The target is ribosomal RNA large subunit methyltransferase E from Acidiphilium cryptum. The site combines helices bearing both acidic and nonpolar side chains with the loops beside them, and the binder is a nanobody (VHH).

Target sequence: MTEETIGSRRRAAVRLKAARKHKPSSQKWLLRQLNDPYVAAAKERGFRSRAAFKLIELDEKFGLIGKGARVVDLGAAPGGWTQVALERGASRVVGIDLLDIDPIAGATLIKGDFQDESMETALAEILGGPADVVMSDMAPNTTGHTATDHLRIMGLAELALDFAFKHLAPGGAFVTKLFQGGAQGDMLNLLKRRFAQVRHAKPEASRKDSRELYLVATGYRPDAS

Starting nanobody: EVQLVESGGGLVQPGGSLTLSCAASGFTFRFYIMAWYRQAPGKKRELVAGILITGGTHYMDSVKGRFTISRDNAKNSVYLQMNSLRAEDTAVYYCAAANLLGPPGFYWGQGTLVTVSS

Structure prediction before any mutation:
């Protein structure tokens, strides 16, 4: 009785003491990592990040990645979405990121800046035909200035969409990360003209305090000019 | 080598107009959002107007209806038409191109001074 009480009090004090040694934001982040079931599940299944489960949910809901699909993964590092695409039987997965990505068997991963048009040409050549899925989990680092960050978030989504309009096969799908509260009206209208369905989704795997949201557009109609 | 070169600043009376220009080189211009920022003496630099890759525009509230941002991808240029100028529009105006994927930041021009004075 007394020993258990002391042990429980001791354990609680150690956690509080360790928590106080970190900055508030670092402390919150560290606790989230230690207790995140998706981080643990990703490790168990050999996924490189918890982001893999976001794509699994989106694919289950919307039927994005079919067997034999050609898939482009924009902002691919560390490779979680690439791994999911391969698990779903994609015949070709091509990814790009500014960061190095450890090789993944069955995928071609390029280190490069997607804001460089030579990378668009390189991706298309490696893909070797129209994409069935163009997916982007890219997000810009925040500047802390609200108006500027909204503009940058929209610009990044537009860059990914420009690639999709040029390279998607008829019937193909486009998936991009956005953030709740951004101005999206013009982009949504453009998507609705070019795709049969446009949906918003927030995966269960997304952290609850995150404002991230996904646009999922399916049934691509090339050249609806 | 990224370069942004502004021009078109000057002295103008209240109610007057100016057109600012920015010539860009050293990057894939059509893949960048472009913006005009301004900095008045003693104040922080603030976003005046932005233009997206698709041509969509955003303006700070105080310039809405008076300023127009535009781009010409064939000339690698962005413009700011400033009408109905007011004394509070006096500032150094900077052309900017946003890094979306790399280190957070902007490519900046050197600035062009706009003075609105009687």
């Amino acid at each position: 009785m007394t020993e258990e009480t002391i042990g429980s009090r001791r354990r609680a004090a150690v956690r509080l003491k360790a928590a106080r040694k970190h900055k508030p934001s670092s402390q919150k982040w560290l606790l989230r990592q230690l207790n995140d079931p998706y981080v643990a599940a990703a490790k168990e299944r050999g996924f490189r990040s918890r982001a893999a489960f976001k794509l699994i949910e989106l694919d289950e809901k919307f039927g994005l990645i079919g067997k034999g699909a050609r898939v482009v993964d924009l902002g691919a590092a560390p490779g979680g979405w690439t791994q999911v695409a391969l698990e779903r039987g994609a015949s070709r997965v091509v990814g790009i990121d500014l960061l190095d990505i450890d090789p993944i068997a069955g995928a071609t991963l390029i280190k490069g800046d997607f804001q460089d048009e030579s990378m668009e040409t390189a991706l298309a050549e490696i893909l070797g035909g129209p994409a069935d899925v163009v997916m982007s989990d890219m997000a810009p680092n925040t500047t802390g200035h609200t108006a500027t960050d909204h503009l940058r978030i929209m610009g990044l989504a537009e860059l990914a969409l420009d690639f999709a309009f040029k390279h998607l096969a008829p019937g193909g799908a486009f998936v991009t990360k956005l953030f709740q509260g951004g101005a999206q009206g013009d982009m949504l209208n453009l998507l609705k003209r070019r795709f049969a369905q446009v949906r918003h989704a927030k995966p269960e795997a997304s952290r609850k305090d995150s404002r991230e949201l996904y646009l999922v557009a399916t049934g691509y109609r090339p050249d609806a000019s | 080598e990224v370069q942004l070169v502004e021009s078109g600043g000057g002295l103008v009376q209240p109610g007057g107009s100016l057109t600012l220009s920015c010539a860009a080189s050293g990057f894939t211009f059509r893949f960048y959002i472009m913006a005009w920022y301004r900095q008045a003496p003693g104040k922080k630099r603030e976003l005046v107007a932005g233009i997206l890759i698709t041509g969509g525009t955003h303006y700070m509230d105080s310039v809405k209806g008076r300023f127009t941002i535009s781009r010409d991808n064939a000339k690698n240029s962005v413009y700011l038409q400033m009408n109905s100028l007011r004394a509070e529009d006096t500032a150094v105006y900077y052309c900017a191109a946003a890094n979306l994927l790399g280190p957070p930041g902007f490519y900046w021009g050197q600035g062009t001074l706009v003075t609105v004075s009687s």

The nanobody's first binding loop, CDR1, lies against target Q115 to E120, while CDR2 meets the helix around target E158 and CDR3 reaches target F114, N141 and R152. All structures and effects on binding described here are computed, not measured. Each step edits the best design so far, called the reference, and its edits are carried forward only if the variant ranks higher.

## Step 1: G56K and A98L

Binder G56 in CDR2 has no stable contact with the target, and A98 in CDR3 rests against target R152. With both replaced, predicted binding is improved, and the variant becomes the reference. K56 forms a salt bridge with target D186, while binder L98 still meets target R152. The added charge pair and the larger nonpolar surface are both plausible contributors, but their effects are not separated here.

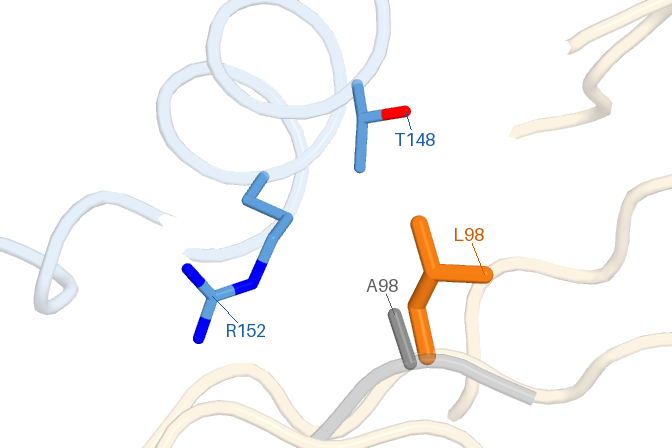
Binder edit A98L beside target T148 and R152, with the old side chain in gray, the new one in orange and target residues in blue. In every panel, a dashed line is a polar contact in that particular model; the text counts only contacts that most of the models share.

## Step 2: I53L and F106V

Binder I53 lies against target E158 and L159, with a backbone hydrogen bond to the glutamate, and F106 touches target T143 and T148. The pair is expected to help and is carried forward. L53 keeps the same partners, whereas V106 only grazes target R152. Binder L98 now reaches target T148, and the binder G105 backbone bonds to target R152, so removing the ring may let CDR3 settle more favorably.

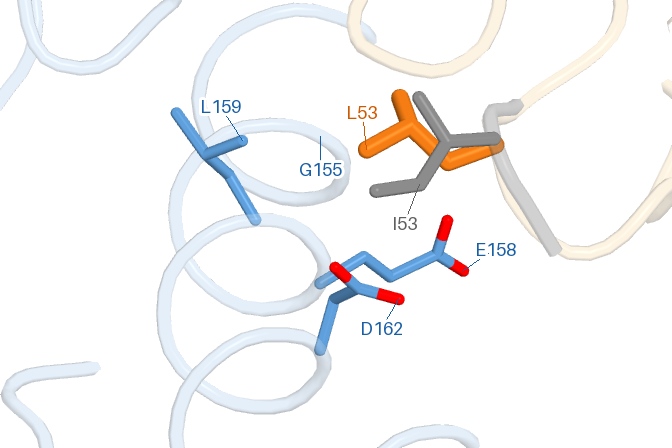
Binder edit I53L with target G155, E158, L159 and D162.

## Step 3: L53N and T54R

Binder L53 and T54 both hydrogen-bond to target E158 through their backbones. The threonine adds a side-chain bond, and the leucine also touches target L159. Predicted binding is reduced, so the reference stands. Both new side chains engage target D162, N53 by a hydrogen bond and R54 by a salt bridge. These apparently cannot replace the lost bonds to target E158 and the packing against L159.

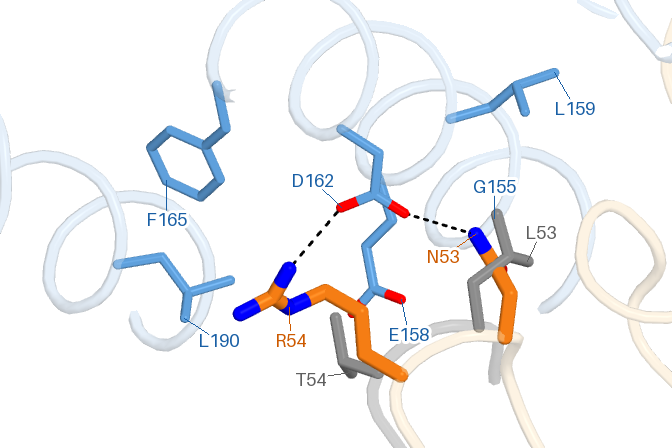
Binder edits T54R and L53N with target G155, E158, L159, D162, F165 and L190.

## Step 4: K56N and G105E

In the reference, binder K56 pairs with target D186, and the G105 backbone bonds to target R152. The edits leave predicted binding about the same. N56 still touches target D186 and gains a hydrogen bond to target E158, which may offset the missing salt bridge. E105 retains the backbone bond but forms no salt bridge with the arginine.

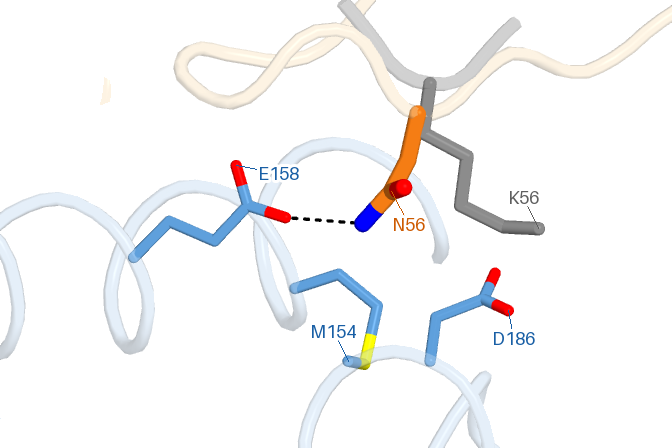
Binder edit K56N with target M154, E158 and D186.

## Step 5: R30Y and L101I

Binder R30 forms salt bridges with target E117 and E120 but sits near the like charge of target K166. Binder L101 contacts target L98, F114 and L156. This variant is expected to bind much as the reference does. Y30 hydrogen-bonds to target D162, and I101 keeps the hydrophobic contacts while adding target Q115 and L159. These gains and the relief of repulsion may balance the lost salt bridges.

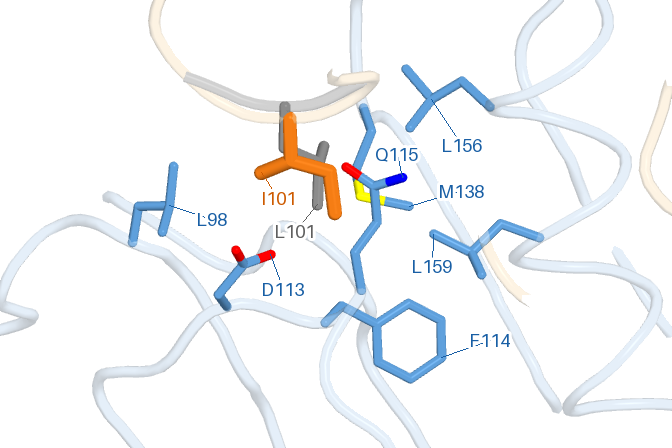
Binder edit L101I among target L98, D113, F114, Q115, M138, L156 and L159.

## Step 6: T28H and T54V

Binder T28 hydrogen-bonds to the backbone of target E117, and T54 holds target E158 through both backbone and hydroxyl. Predicted binding is greatly reduced. H28 preserves the threonine's contacts, although binder R30 and F31 lose theirs with target E117. V54 resembles threonine in shape but cannot donate a side-chain hydrogen bond. Depriving the carboxylate of that partner is a likely cost, and the disturbance in CDR1 may add to it.

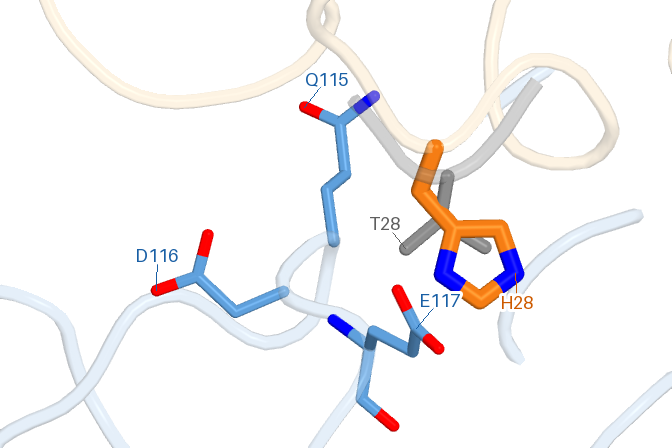
Binder edit T28H with target Q115, D116 and E117.

## Step 7: T54S

Binder T54, which both packs against and hydrogen-bonds to target E158, is now edited alone. Predicted binding is essentially unchanged. Serine gives up the packing but keeps the backbone and side-chain bonds. Taken with step 6, this suggests that the hydroxyl matters here and the methyl group is dispensable.

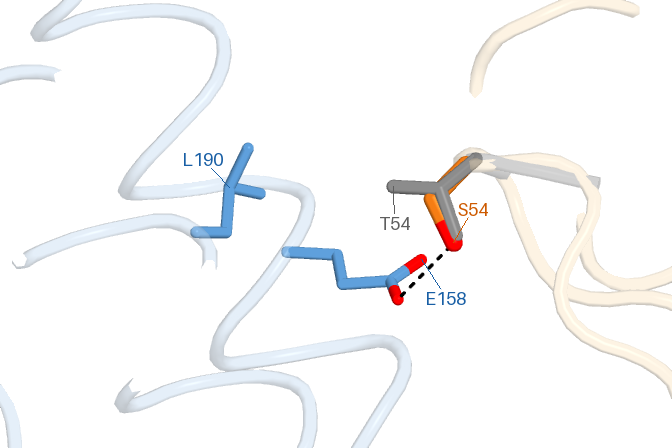
Binder edit T54S with target E158 and L190.

## Step 8: Y32S

Binder Y32 in CDR1 leans on target Q115. Replacing it with serine is expected to hurt slightly. S32 scarcely reaches the glutamine, and the binder G105 backbone loses its bond to target R152. The ring probably supplies a modest amount of packing that a short side chain cannot.

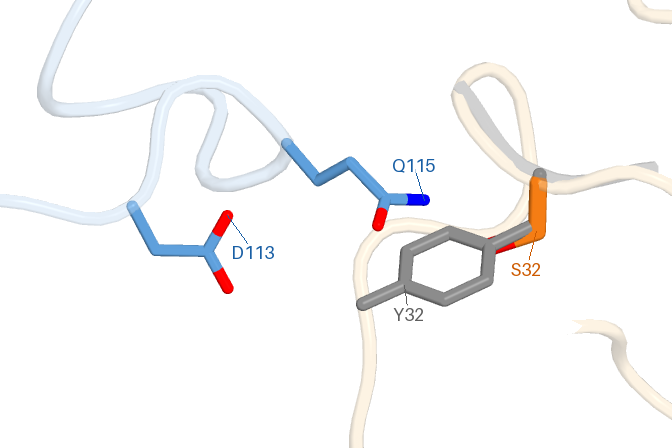
Binder edit Y32S with target D113 and Q115.

## Step 9: T28Y

Binder T28 sits against target E117 and bonds to its backbone. Tyrosine makes little difference to predicted binding. Y28 touches the same residue without the hydrogen bond, and binder R30 loses its salt bridges to target E117 and E120. These polar contacts may be worth little, or new packing elsewhere, on target R152 and M138, may compensate.

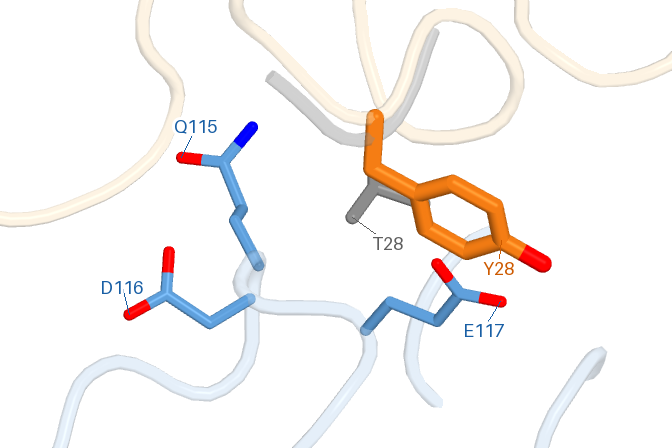
Binder edit T28Y with target Q115, D116 and E117.

## Step 10: R30S and F31R

Binder R30 pairs with target E117 and E120, while F31 covers target Q115, D116, E117 and L159. Together the edits are expected neither to help nor to hurt. S30 has no lasting contact, but R31 takes over the salt bridge to target E120 and bonds to the backbone of target F114 and Q115. Shifting the positive charge along the loop seems to exchange one workable arrangement for another.

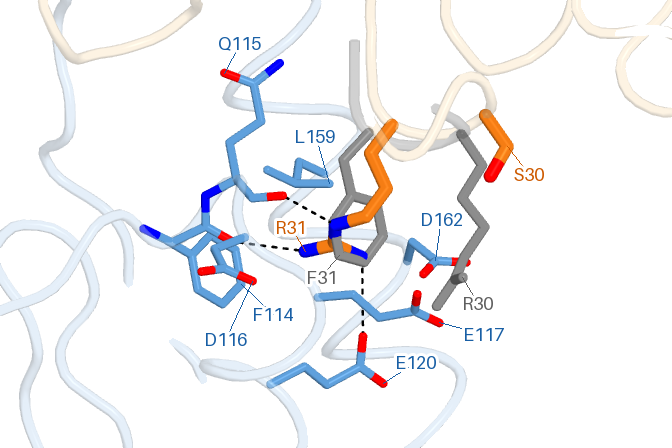
Binder edits F31R and R30S with target F114, Q115, D116, E117, E120, L159 and D162.

## Step 11: I33V

Binder I33 in CDR1 faces the target helix at L151 and G155. Shortening it by one carbon improves predicted binding, and V33 enters the reference. The valine only brushes those residues, and no new contact appears, so the contacts do not explain the gain. One possibility is that isoleucine crowds the helix.

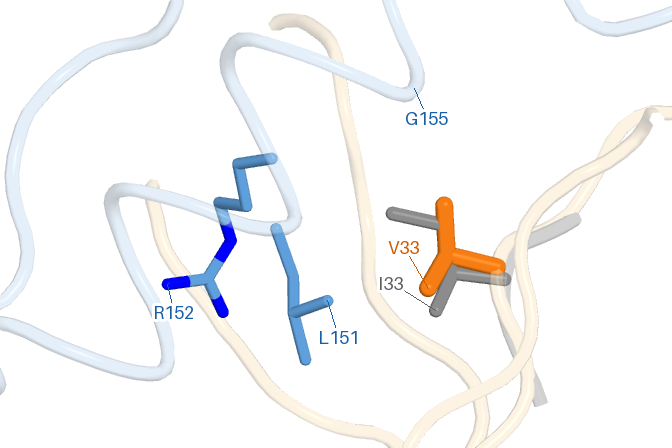
Binder edit I33V with target L151, R152 and G155.

## Step 12: Y32Q and V33F

Binder Y32 rests on target Q115, and V33 lies just within reach of target L151 and G155. Predicted binding falls sharply. Q32 makes no consistent contact, while F33 presses against target G155, E158 and L159, and binder T28 and R30 let go of target E117. A bulky ring at position 33 may displace CDR1, although the loss of the tyrosine could share the blame.

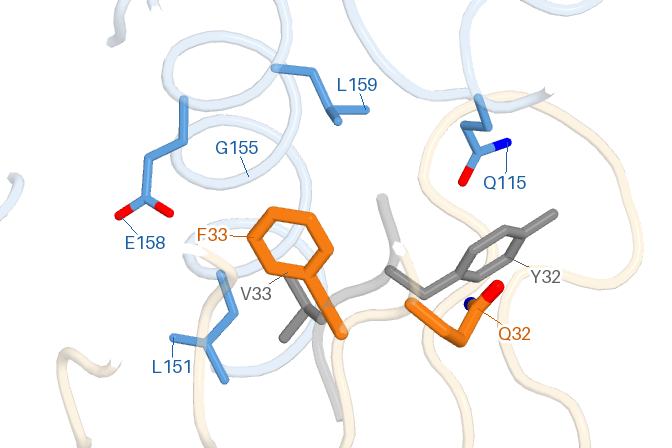
Binder edits V33F and Y32Q with target Q115, L151, G155, E158 and L159.

## Step 13: T28Y

This edit recurs in the reference carrying V33, where binder T28 still touches target E117 and bonds to its backbone. Again, predicted binding is about unchanged. Y28 keeps only the packing, and binder R30 loses the same salt bridges as in step 9. The agreement suggests that these polar contacts are not essential.

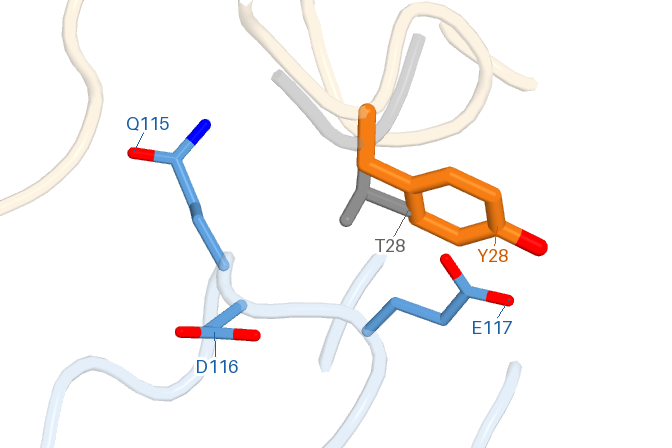
Binder edit T28Y beside target Q115, D116 and E117.

## Step 14: G102S

The backbone of binder G102 in CDR3 hydrogen-bonds to target N141. Serine is expected to be neutral for binding. S102 bonds to target D113 instead, and binder P104 also loses contact with target N141. The loop appears to trade one polar partner for another of similar value.

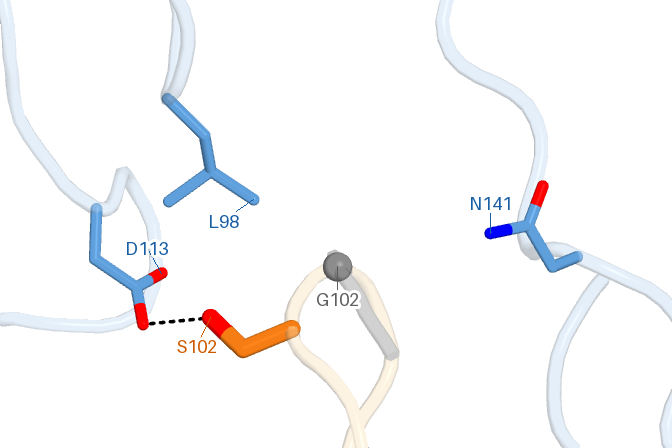
Binder edit G102S with target L98, D113 and N141.

## Step 15: L52N

Binder L52 in CDR2 nestles against target M154 and E158. The edit is expected to hurt. N52 hydrogen-bonds to target E158 but no longer touches the methionine. Meanwhile, binder T54 loses its backbone bond to that glutamate, and binder H58 leaves target L151. The amide probably sacrifices nonpolar packing while disturbing bonds that are already well arranged.

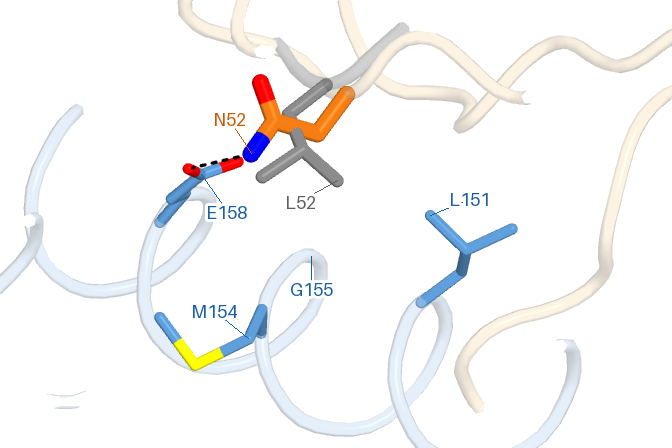
Binder edit L52N with target L151, M154, G155 and E158.

## Step 16: L53I and L101Y

Binder L53 contacts target E158 and L159, and L101 lies among target F114, M138 and L156. Predicted binding stays level with the reference. I53 keeps its backbone bond to target E158 but packs only against L159. Y101 retains the hydrophobic contacts and bonds to target D113 and the F114 backbone. Binder G102 and P104 lose their hold on target N141, which may cancel that gain.

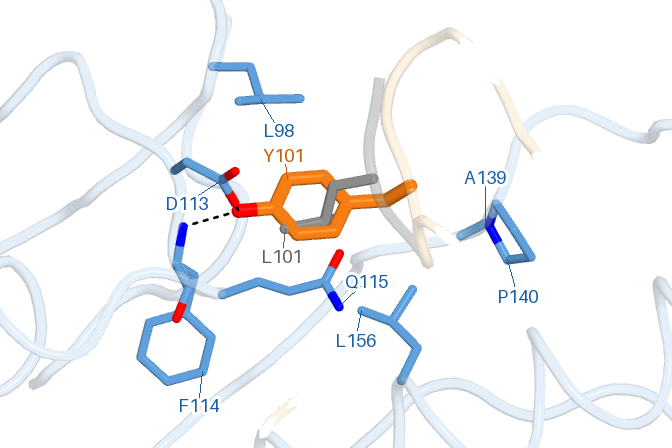
Binder edit L101Y with target L98, D113, F114, Q115, A139, P140 and L156.

## Step 17: K56N and H58Y

Binder K56 forms the salt bridge to target D186, and H58 touches target L151. No appreciable change in binding is predicted. N56 stays against the aspartate without a charge pair, while Y58 spans target A147 and L151. As in step 4, the lysine seems replaceable, though in both cases a second edit could mask a loss.

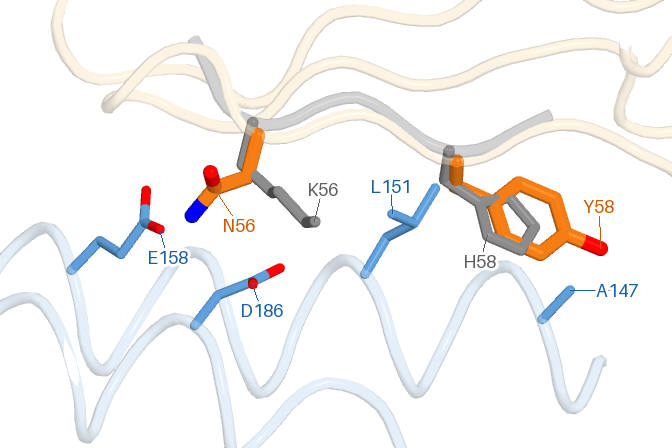
Binder edits H58Y and K56N with target A147, L151, E158 and D186.

## Step 18: L101Y and G102P

Binder L101 occupies the patch formed by target F114, M138 and L156, and the G102 backbone bonds to target N141. The edits leave predicted binding effectively unchanged. Y101 adds hydrogen bonds to target D113 and the backbone of F114 and Q115. P102 lies along target A139, P140 and N141 but lacks the backbone bond. That loss, and the cost of stripping water from polar groups, may offset the new contacts.

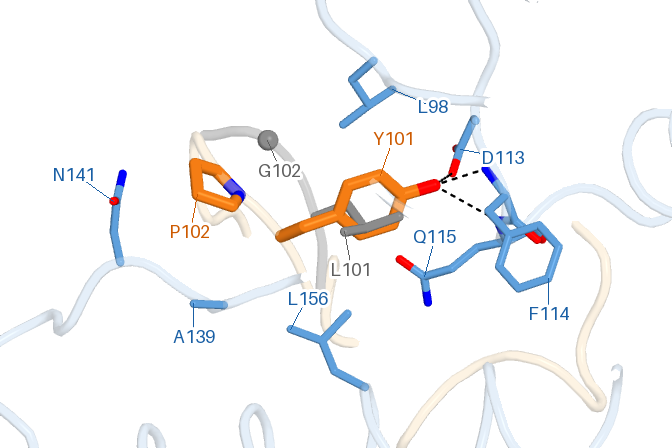
Binder edits L101Y and G102P with target L98, D113, F114, Q115, A139, N141 and L156.

## The final design and what the target favors

The best design is the reference established in step 11. It carries I33V, I53L, G56K, A98L and F106V, its predicted binding is far better than that of the start, and its interface is modelled with confidence.

Final nanobody: EVQLVESGGGLVQPGGSLTLSCAASGFTFRFYVMAWYRQAPGKKRELVAGILLTGKTHYMDSVKGRFTISRDNAKNSVYLQMNSLRAEDTAVYYCAALNLLGPPGVYWGQGTLVTVSS

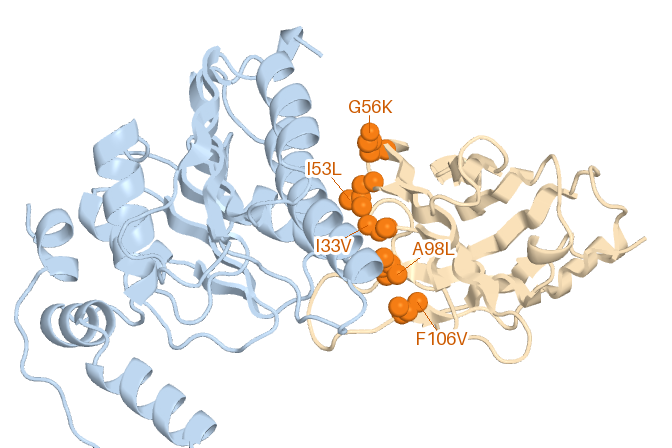
The final complex, with the target in pale blue, the binder in pale orange and the side chains that differ from the start as orange spheres.

The predictions favor a CDR2 built around target E158, with nonpolar side chains at binder positions 52 and 53, backbone hydrogen bonds from 53 and 54, and a small hydroxyl-bearing residue, threonine or serine, at 54. In CDR1 they favor a compact valine at 33, opposite target G155, and mildly prefer tyrosine to serine at 32. In CDR3, binder L100 and a large hydrophobic or aromatic residue at 101 cover the surface around target F114 and L156, while backbone groups hold target R152. Binder K56, L98 and V106 belong to favorable pairs of edits, but none is tested alone.

Binder positions 28, 30, 31, 56, 58, 102 and 105 accept alternatives, often in pairs, with no predicted gain. The changes to avoid are those found in the poorer variants: a bulky ring at 33, a polar amide at 52 or 53, and loss of the hydroxyl at 54. Extra hydrogen bonds or salt bridges are not expected to help when they cost the binder its fit around target E158.